The target is a serine/threonine protein kinase from Paenibacillus, possibly just one domain of it: MEMFHFRGTADVIIARQRGRDIAKAIGFGLVDQTIVAYIISELAVKLHSPLSGRGYMVIRTIAGCREESKLGIEVRLFDQFHGLSRVQVSSLEKLVDDMDVIRDRAHGTVMTFRKWLVSPLHID

The starting binder is a nanobody: EVQLQASGGGLVQAGGSLRLSCAASRSGSFSGRRGWYRQAPGKQRELVASIYVNGRAYYPDSVKGRFAISRDNAENTVYLQMNSLKPEDTAVYYCNTRNADFRDFWGQGTQVTVSS

Folding the sequences together gives this model.
Amino acid sequence: MEMFHFRGTADVIIARQRGRDIAKAIGFGLVDQTIVAYIISELAVKLHSPLSGRGYMVIRTIAGCREESKLGIEVRLFDQFHGLSRVQVSSLEKLVDDMDVIRDRAHGTVMTFRKWLVSPLHID
Amino acid sequence: EVQLQASGGGLVQAGGSLRLSCAASRSGSFSGRRGWYRQAPGKQRELVASIYVNGRAYYPDSVKGRFAISRDNAENTVYLQMNSLKPEDTAVYYCNTRNADFRDFWGQGTQVTVSS
Repeated sequence: MEMFHFRGTADVIIARQRGRDIAKAIGFGLVDQTIVAYIISELAVKLHSPLSGRGYMVIRTIAGCREESKLGIEVRLFDQFHGLSRVQVSSLEKLVDDMDVIRDRAHGTVMTFRKWLVSPLHID
Repeated sequence: EVQLQASGGGLVQAGGSLRLSCAASRSGSFSGRRGWYRQAPGKQRELVASIYVNGRAYYPDSVKGRFAISRDNAENTVYLQMNSLKPEDTAVYYCNTRNADFRDFWGQGTQVTVSS
């Protein structure tokens, strides 16, 4: 699990590269590694905006349940000031397996994005 | 809390088709994995189809090629098209949503009965 705050452009580059490295390490192919890097970059840029400048991102590997893939990558955003909305990230729906947006008055907006590494032994 | 409303079940002859639908009450904000499960009398509930937010779908071999799951993210609705139905497909069908914390939410079942 790795946490990222975005105070400048360098932070975006670091998070994108780290996400790509994690995706590679768990076995994603080159196309999916690029998609993961793109998702992180798009989210980091939006989170860095003046309206949501106190937000952070958490990137981790995840394990699925017995009917699903065993491994995946999760990107979770915490936007304390509610600067982001589902509409602003709706274009990512085609690129991810799971997407959730929860608004919590006390903790802000929490967005979750997941991409699963599909294994034939765990899908059928 | 998510509320799921399943519909479209009924009685059909073998070889026939049915289309199930499942509307979610929570508007627009939830785009997680959805699924259809079934349970025949005396059997365990089993996965029939699942679909992710991007439209990627998975089927067990028992229904592959006969059933098709689809989703309308704008309407928070998921569909199950069941073709070439067999008496063995007779069961109560349940729709399901799995949230970001891997908790399952279930709709009311809808009965599907396939006569020979």

The site on the target centers on an acidic strand running from Asp97 to Asp100. Around it lie a loop bearing Glu67 and Glu68, a strand with Arg114 and Trp116, and the helical residues Arg86 and Glu93. Numbering is sequential along each chain, not by an antibody scheme, and every mutation is in the binder. All structures and changes in binding here are computed, not measured.

The first step changes Ser29 to Gly in CDR1 and Tyr52 to Lys in CDR2. Ser29 only grazes the target, while Tyr52 hydrogen-bonds to its Glu68 and lies against Asp97 and Trp116. The predicted effect on binding is unfavorable, so the starting design stays. Lys52 forms a salt bridge with Glu68 but loses Trp116, suggesting that charge may not make up for the ring.

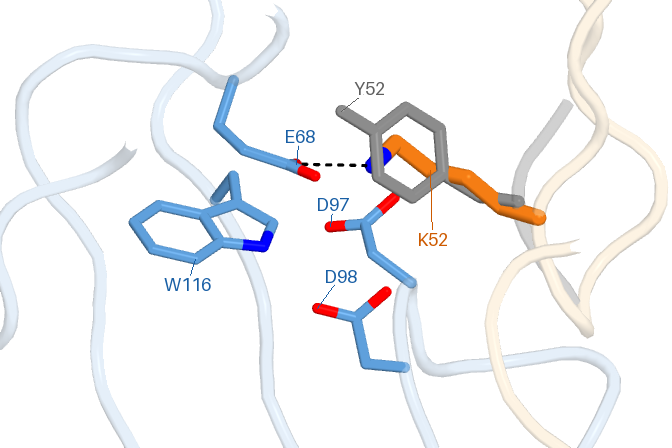
Tyr52 to Lys, with the old side chain in gray, the new one in orange, and target Glu68, Asp97, Asp98 and Trp116 in blue. Dashes in these pictures mark polar contacts in a single prediction; only those that persist from model to model count as bonds in the text.

Next, CDR1 takes Arg26 to Gly, Ser29 to Ala and Ser31 to Thr. Of the old residues, only Ser31 makes a firm contact, a hydrogen bond to target Arg86. Relative to the best design so far, this does essentially nothing to modelled binding and is not kept. Thr31 loses the bond, but the binder's Phe30 settles against Arg86, perhaps compensating.

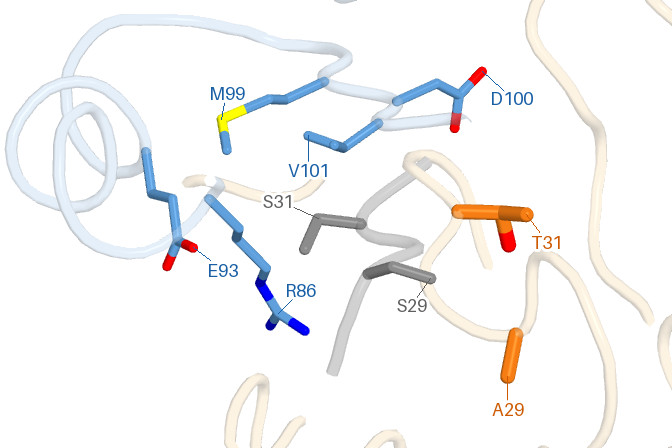
Ser31 to Thr and Ser29 to Ala, near target Arg86, Met99 and Asp100.

Ser31 to His then comes with Arg56 to Ile, at a CDR2 position that forms a salt bridge with target Asp97. The predicted consequence is a large loss, and both are dropped. The binder has no reliable placement, so there are no new contacts to read, though isoleucine clearly cannot pair with an aspartate's charge.

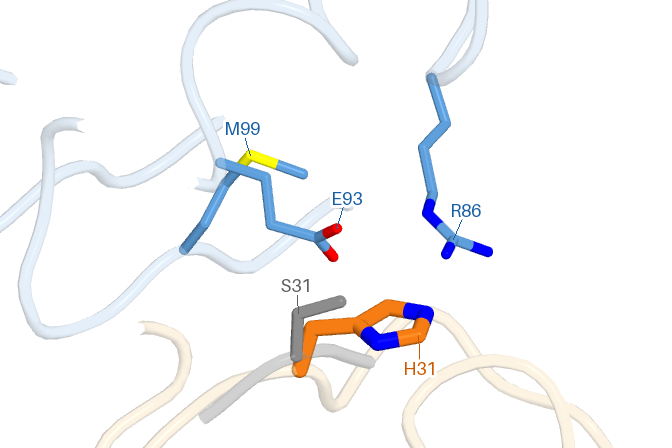
Ser31 to His, beside target Arg86, Glu93 and Met99.

The following step tries Ser31 to Asn and Val53 to Ser. Val53, in CDR2, nestles against target Glu93, Val96, Asp97 and Asp98, and bonds backbone to backbone with Asp97. With these in place, computed binding is far weaker, and the pair is discarded. The pose is uncertain, but a small polar serine would plausibly fill valine's space poorly.

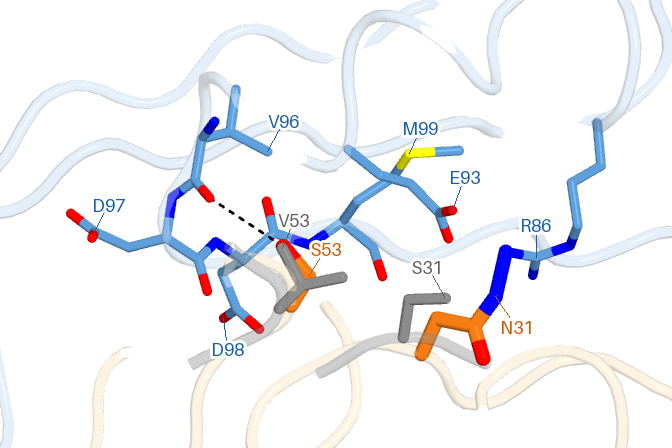
Val53 to Ser and Ser31 to Asn, with target Arg86, Glu93 and Val96 through Met99.

Now Phe30 to Leu is paired with Phe102 to Tyr. Phe30 brushes target Asp100, and Phe102, in CDR3, rests on target Arg114 and Trp116. Predicted binding moves downward, leaving the starting design ahead. Without a dependable pose, the cause stays open.

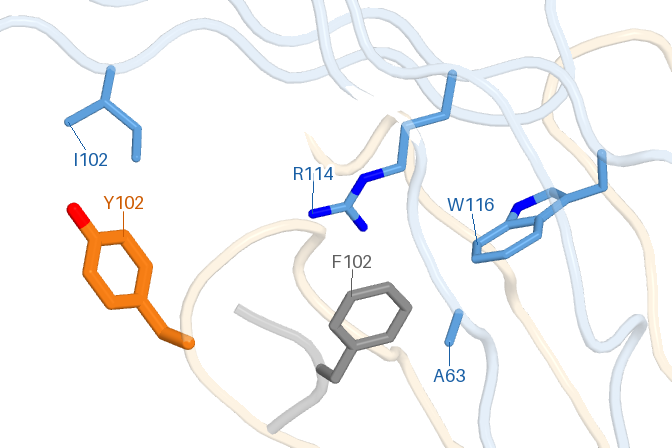
Phe102 to Tyr, laid onto the earlier pose, near target Arg114 and Trp116.

Ser29 to Arg and Asn99 to Asp alter two marginal residues, the second a CDR3 position just within reach of target Arg114. As a result, predicted affinity increases, and this becomes the best design so far. Arg29 makes no lasting contact and Asp99 remains peripheral, so their own contacts don't explain the gain. Elsewhere, the binder's Arg33 adds a salt bridge to target Glu67, and its Phe102 backbone bonds to target Arg66.

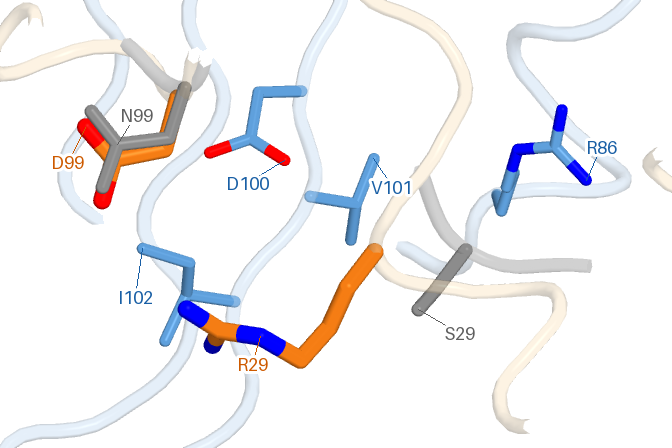
Ser29 to Arg and Asn99 to Asp, with target Arg86, Asp100, Val101 and Ile102.

On that design come Arg29 to Ser, Ser31 to Arg and Tyr59 to Ile. Arg29 and CDR2's Tyr59 have no stable contacts, while Ser31 bonds to target Arg86 and leans on Met99. The computed effect is favorable, and all three carry forward. Arg31 forms a salt bridge with target Glu93 and a backbone bond with Met99, despite the like charge of nearby Arg86. The restored Ser29 bonds to target Arg86 and Asp100. A better-anchored CDR1 probably outweighs the salt bridges that the binder's Arg98 loses to Glu67 and Glu68, though no single mutation can be credited.

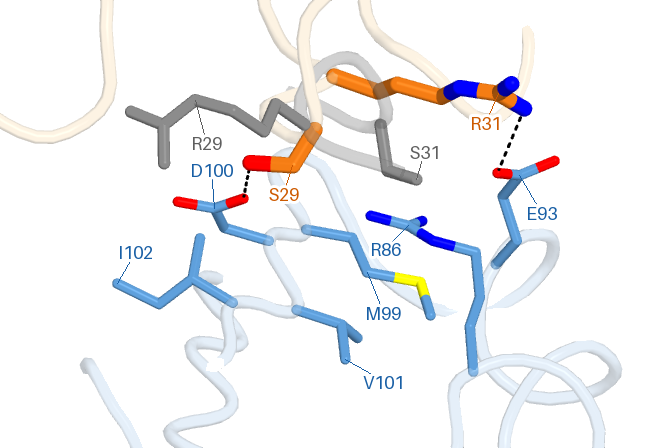
Arg29 to Ser and Ser31 to Arg, near target Arg86, Glu93, Met99 and Asp100.

The next step is Arg33 to Met with Asn54 to Tyr. Arg33, in CDR1, pairs with target Glu67 and Glu68. Asn54, in CDR2, touches target Lys94 and hydrogen-bonds to Val96 and Asp97. Modelled binding falls sharply, and neither is kept. No convincing complex emerges; lost charge pairing or crowding by tyrosine could be responsible.

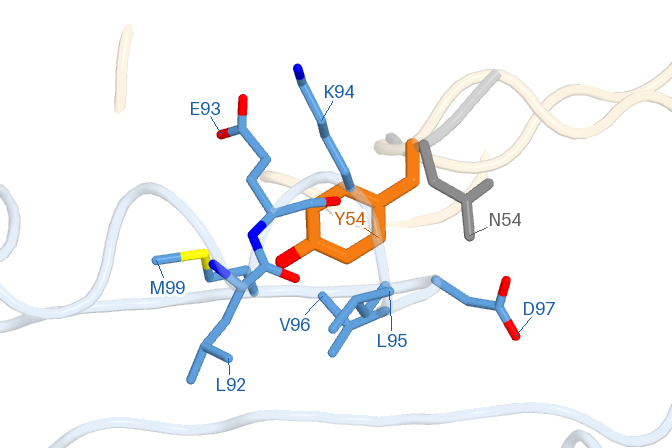
Asn54 to Tyr, laid onto the earlier pose, beside target Lys94, Val96 and Asp97.

Arg31 to Tyr replaces the partner of target Glu93, while Arg98 to Glu reverses a CDR3 charge lying against target Arg66. The prediction is a large loss, so both arginines stay. The binder's position is unresolved. Glutamate might suit Arg66, but removing two positive charges probably fits this largely acidic site badly.

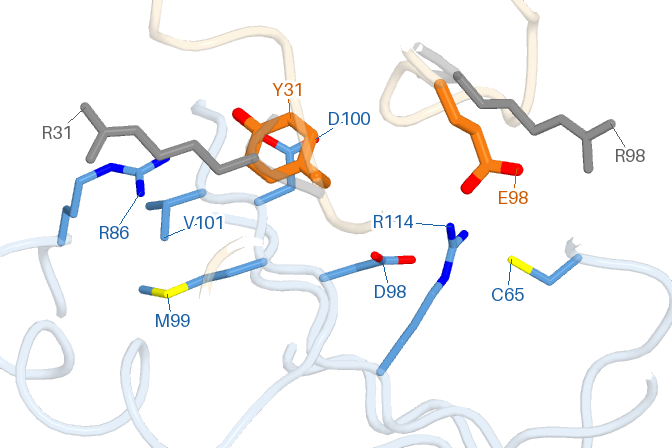
Arg31 to Tyr and Arg98 to Glu, laid onto the earlier pose, with target Arg86, Asp98, Met99 and Arg114.

Then come Arg56 to Gln and Asp99 to Tyr. Besides pairing with target Asp97, Arg56 now bonds to the Trp116 backbone and touches Val118, whereas Asp99 skims target Arg114. Binding is expected to be far weaker than for the best design so far, which stands. There is no trustworthy pose, but losing the Asp97 salt bridge is again a plausible cause.

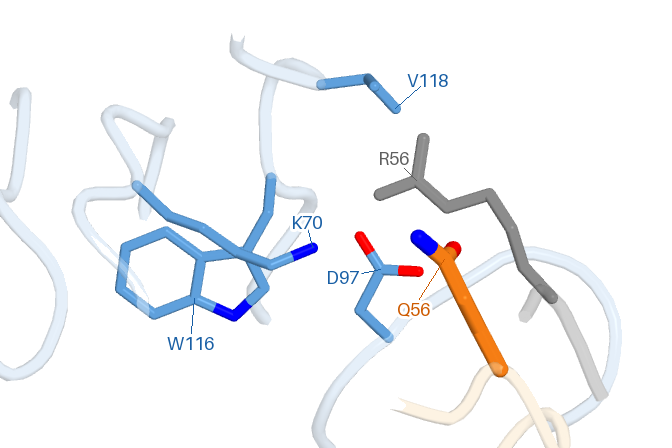
Arg56 to Gln, near target Asp97, Trp116 and Val118.

Ser29 to Glu and Tyr52 to Arg change the residues that hydrogen-bond to target Asp100 and Glu68, respectively. The direction for predicted binding is downward, and the variant is set aside. This is despite new salt bridges, from Glu29 to target Arg86 and from Arg52 to target Glu68 and Asp98. The bond from position 29 to Asp100 disappears, as do the binder's Phe30 contacts with that strand, so a loosened CDR1 may be the price.

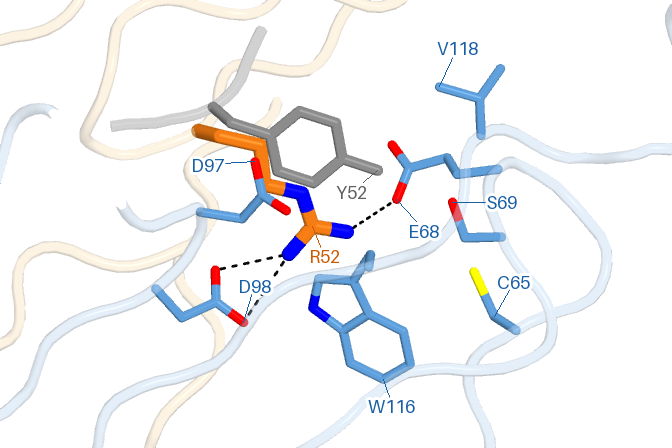
Tyr52 to Arg, among target Glu68, Asp97, Asp98 and Trp116.

Tyr52 to Phe removes the hydroxyl that bonds to target Glu68, and Asn54 to Gly removes the side chain lying by target Lys94, Val96 and Asp97. Computed affinity increases, making this the best design so far. Phe52 sits among target Cys65, Glu68, Asp97, Trp116 and Val118, while Gly54 bonds backbone to backbone with Val96. Ring packing may matter more than polar pairing at 52, consistent with the lysine and arginine variants, but glycine could share the credit.

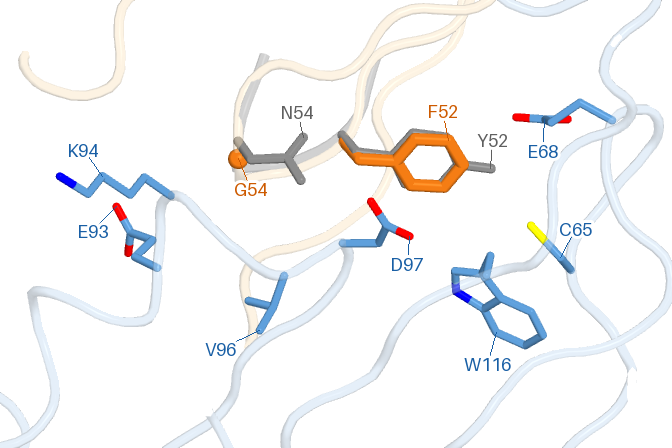
Tyr52 to Phe and Asn54 to Gly, with target Cys65, Glu68, Val96, Asp97 and Trp116.

From there, Phe30 to His accompanies Phe102 to Tyr. Phe30 now lies on target Asp98 and Asp100, and Phe102 on target Gly64, Arg114 and Trp116. The modelled effect is unfavorable, so both phenylalanines remain. His30 loses its hold, Tyr102 shifts from Arg114 toward Cys65, and the binder's Ser29 and Arg31 shed hydrogen bonds. CDR1 appears to peel away.

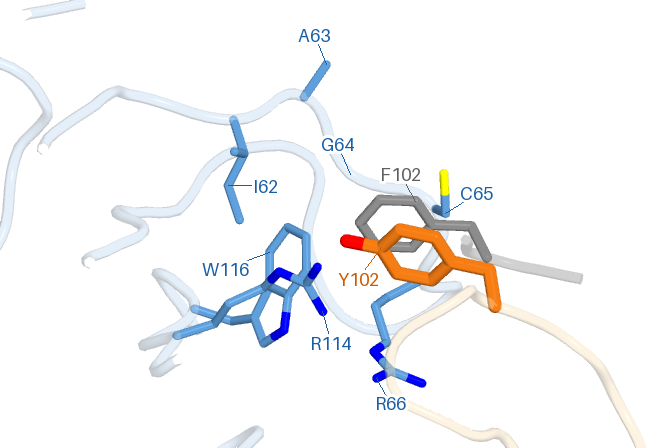
Phe102 to Tyr, near target Gly64, Cys65, Arg114 and Trp116.

Another step combines Gly54 to Pro, Ile59 to Phe and Asp104 to Glu. Gly54 bonds to target Val96, Ile59 touches target Asp124, and CDR3's Asp104 pairs with target Arg66. Together they greatly reduce predicted binding and are dropped. The pose is unclear, but proline lacks a backbone NH and restricts the loop's shape, making it a reasonable suspect.

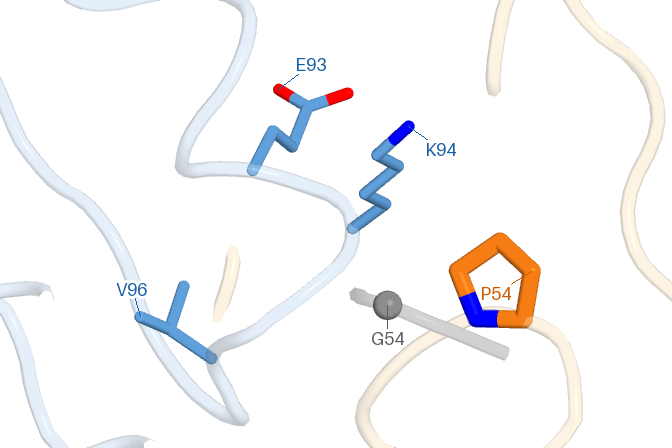
Gly54 to Pro, laid onto the earlier pose, beside target Glu93, Lys94 and Val96.

Ser29 to Met is then tried with Phe102 to Tyr. Ser29 hydrogen-bonds to target Arg86, Asp100 and Val101, and Phe102 still lies on Gly64, Arg114 and Trp116. The computed consequence is a loss, and the variant is not kept. Met29 makes only glancing contacts, and Tyr102 leaves Gly64. Tyr102 has appeared in three weaker variants, which suggests a cost, though it is never tested alone.

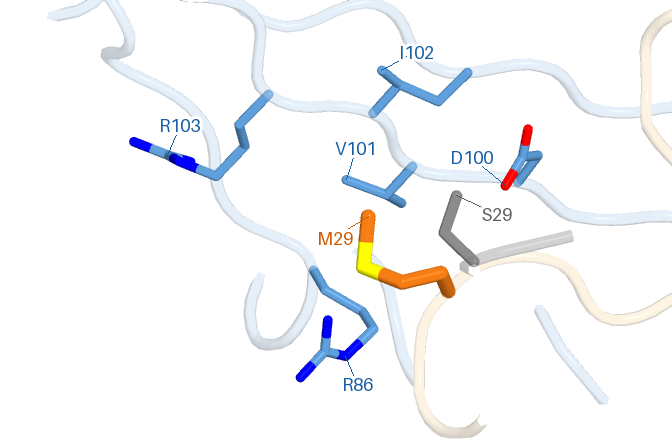
Ser29 to Met, with target Arg86, Asp100, Val101 and Ile102.

Arg56 to His and Tyr58 to Trp alter the partner of target Asp97 and a CDR2 ring resting on target Glu68 and His122. Predicted binding is far weaker, and the best design so far is unchanged. No credible pose results. Like isoleucine and glutamine, mostly neutral histidine probably cannot replace arginine's salt bridge, though the larger tryptophan may also interfere.

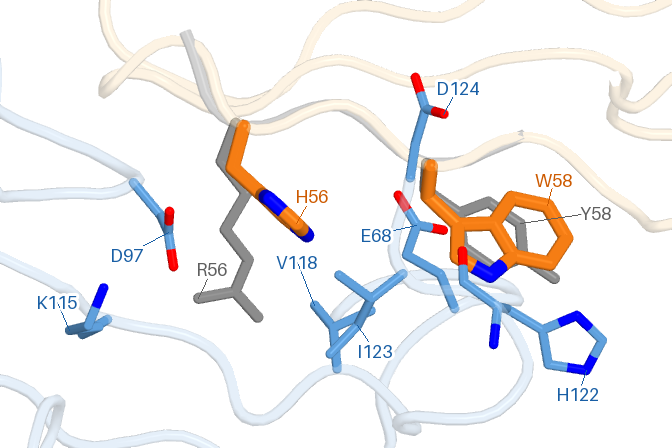
Arg56 to His and Tyr58 to Trp, laid onto the earlier pose, near target Glu68, Asp97, Val118 and His122.

The overall best design carries Ser31 to Arg, Tyr52 to Phe, Asn54 to Gly, Tyr59 to Ile and Asn99 to Asp. It has a confidently modelled interface and is predicted to bind far better than the start: EVQLQASGGGLVQAGGSLRLSCAASRSGSFRGRRGWYRQAPGKQRELVASIFVGGRAYIPDSVKGRFAISRDNAENTVYLQMNSLKPEDTAVYYCNTRDADFRDFWGQGTQVTVSS

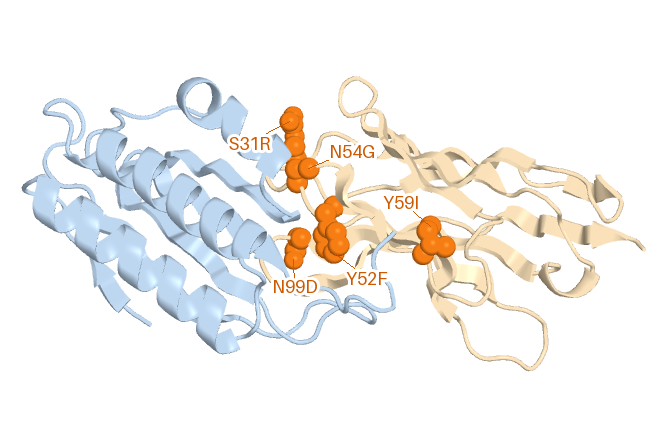
The final complex, with the target in pale blue, the binder in pale orange, and side chains that differ from the start as orange spheres.

For this target, the predictions favor arginines at binder positions 31, 33 and 56, facing the target's Glu93, Glu67 and Glu68, and Asp97, respectively. They favor phenylalanines at 52 and 102 against target Trp116, and at 30 along the acidic strand. Ser29 supplies hydrogen bonds at one end of that strand, while compact Val53 and Gly54 bond to the backbone at the other.

They disfavor neutral replacements for those arginines, a positive charge at 52, tyrosine at 102, and tyrosine or proline at 54. Because every step combines mutations, these are patterns rather than isolated effects. Across them, extra salt bridges alone do not ensure better predicted binding, which seems to depend as much on preserving ring packing and backbone hydrogen bonds.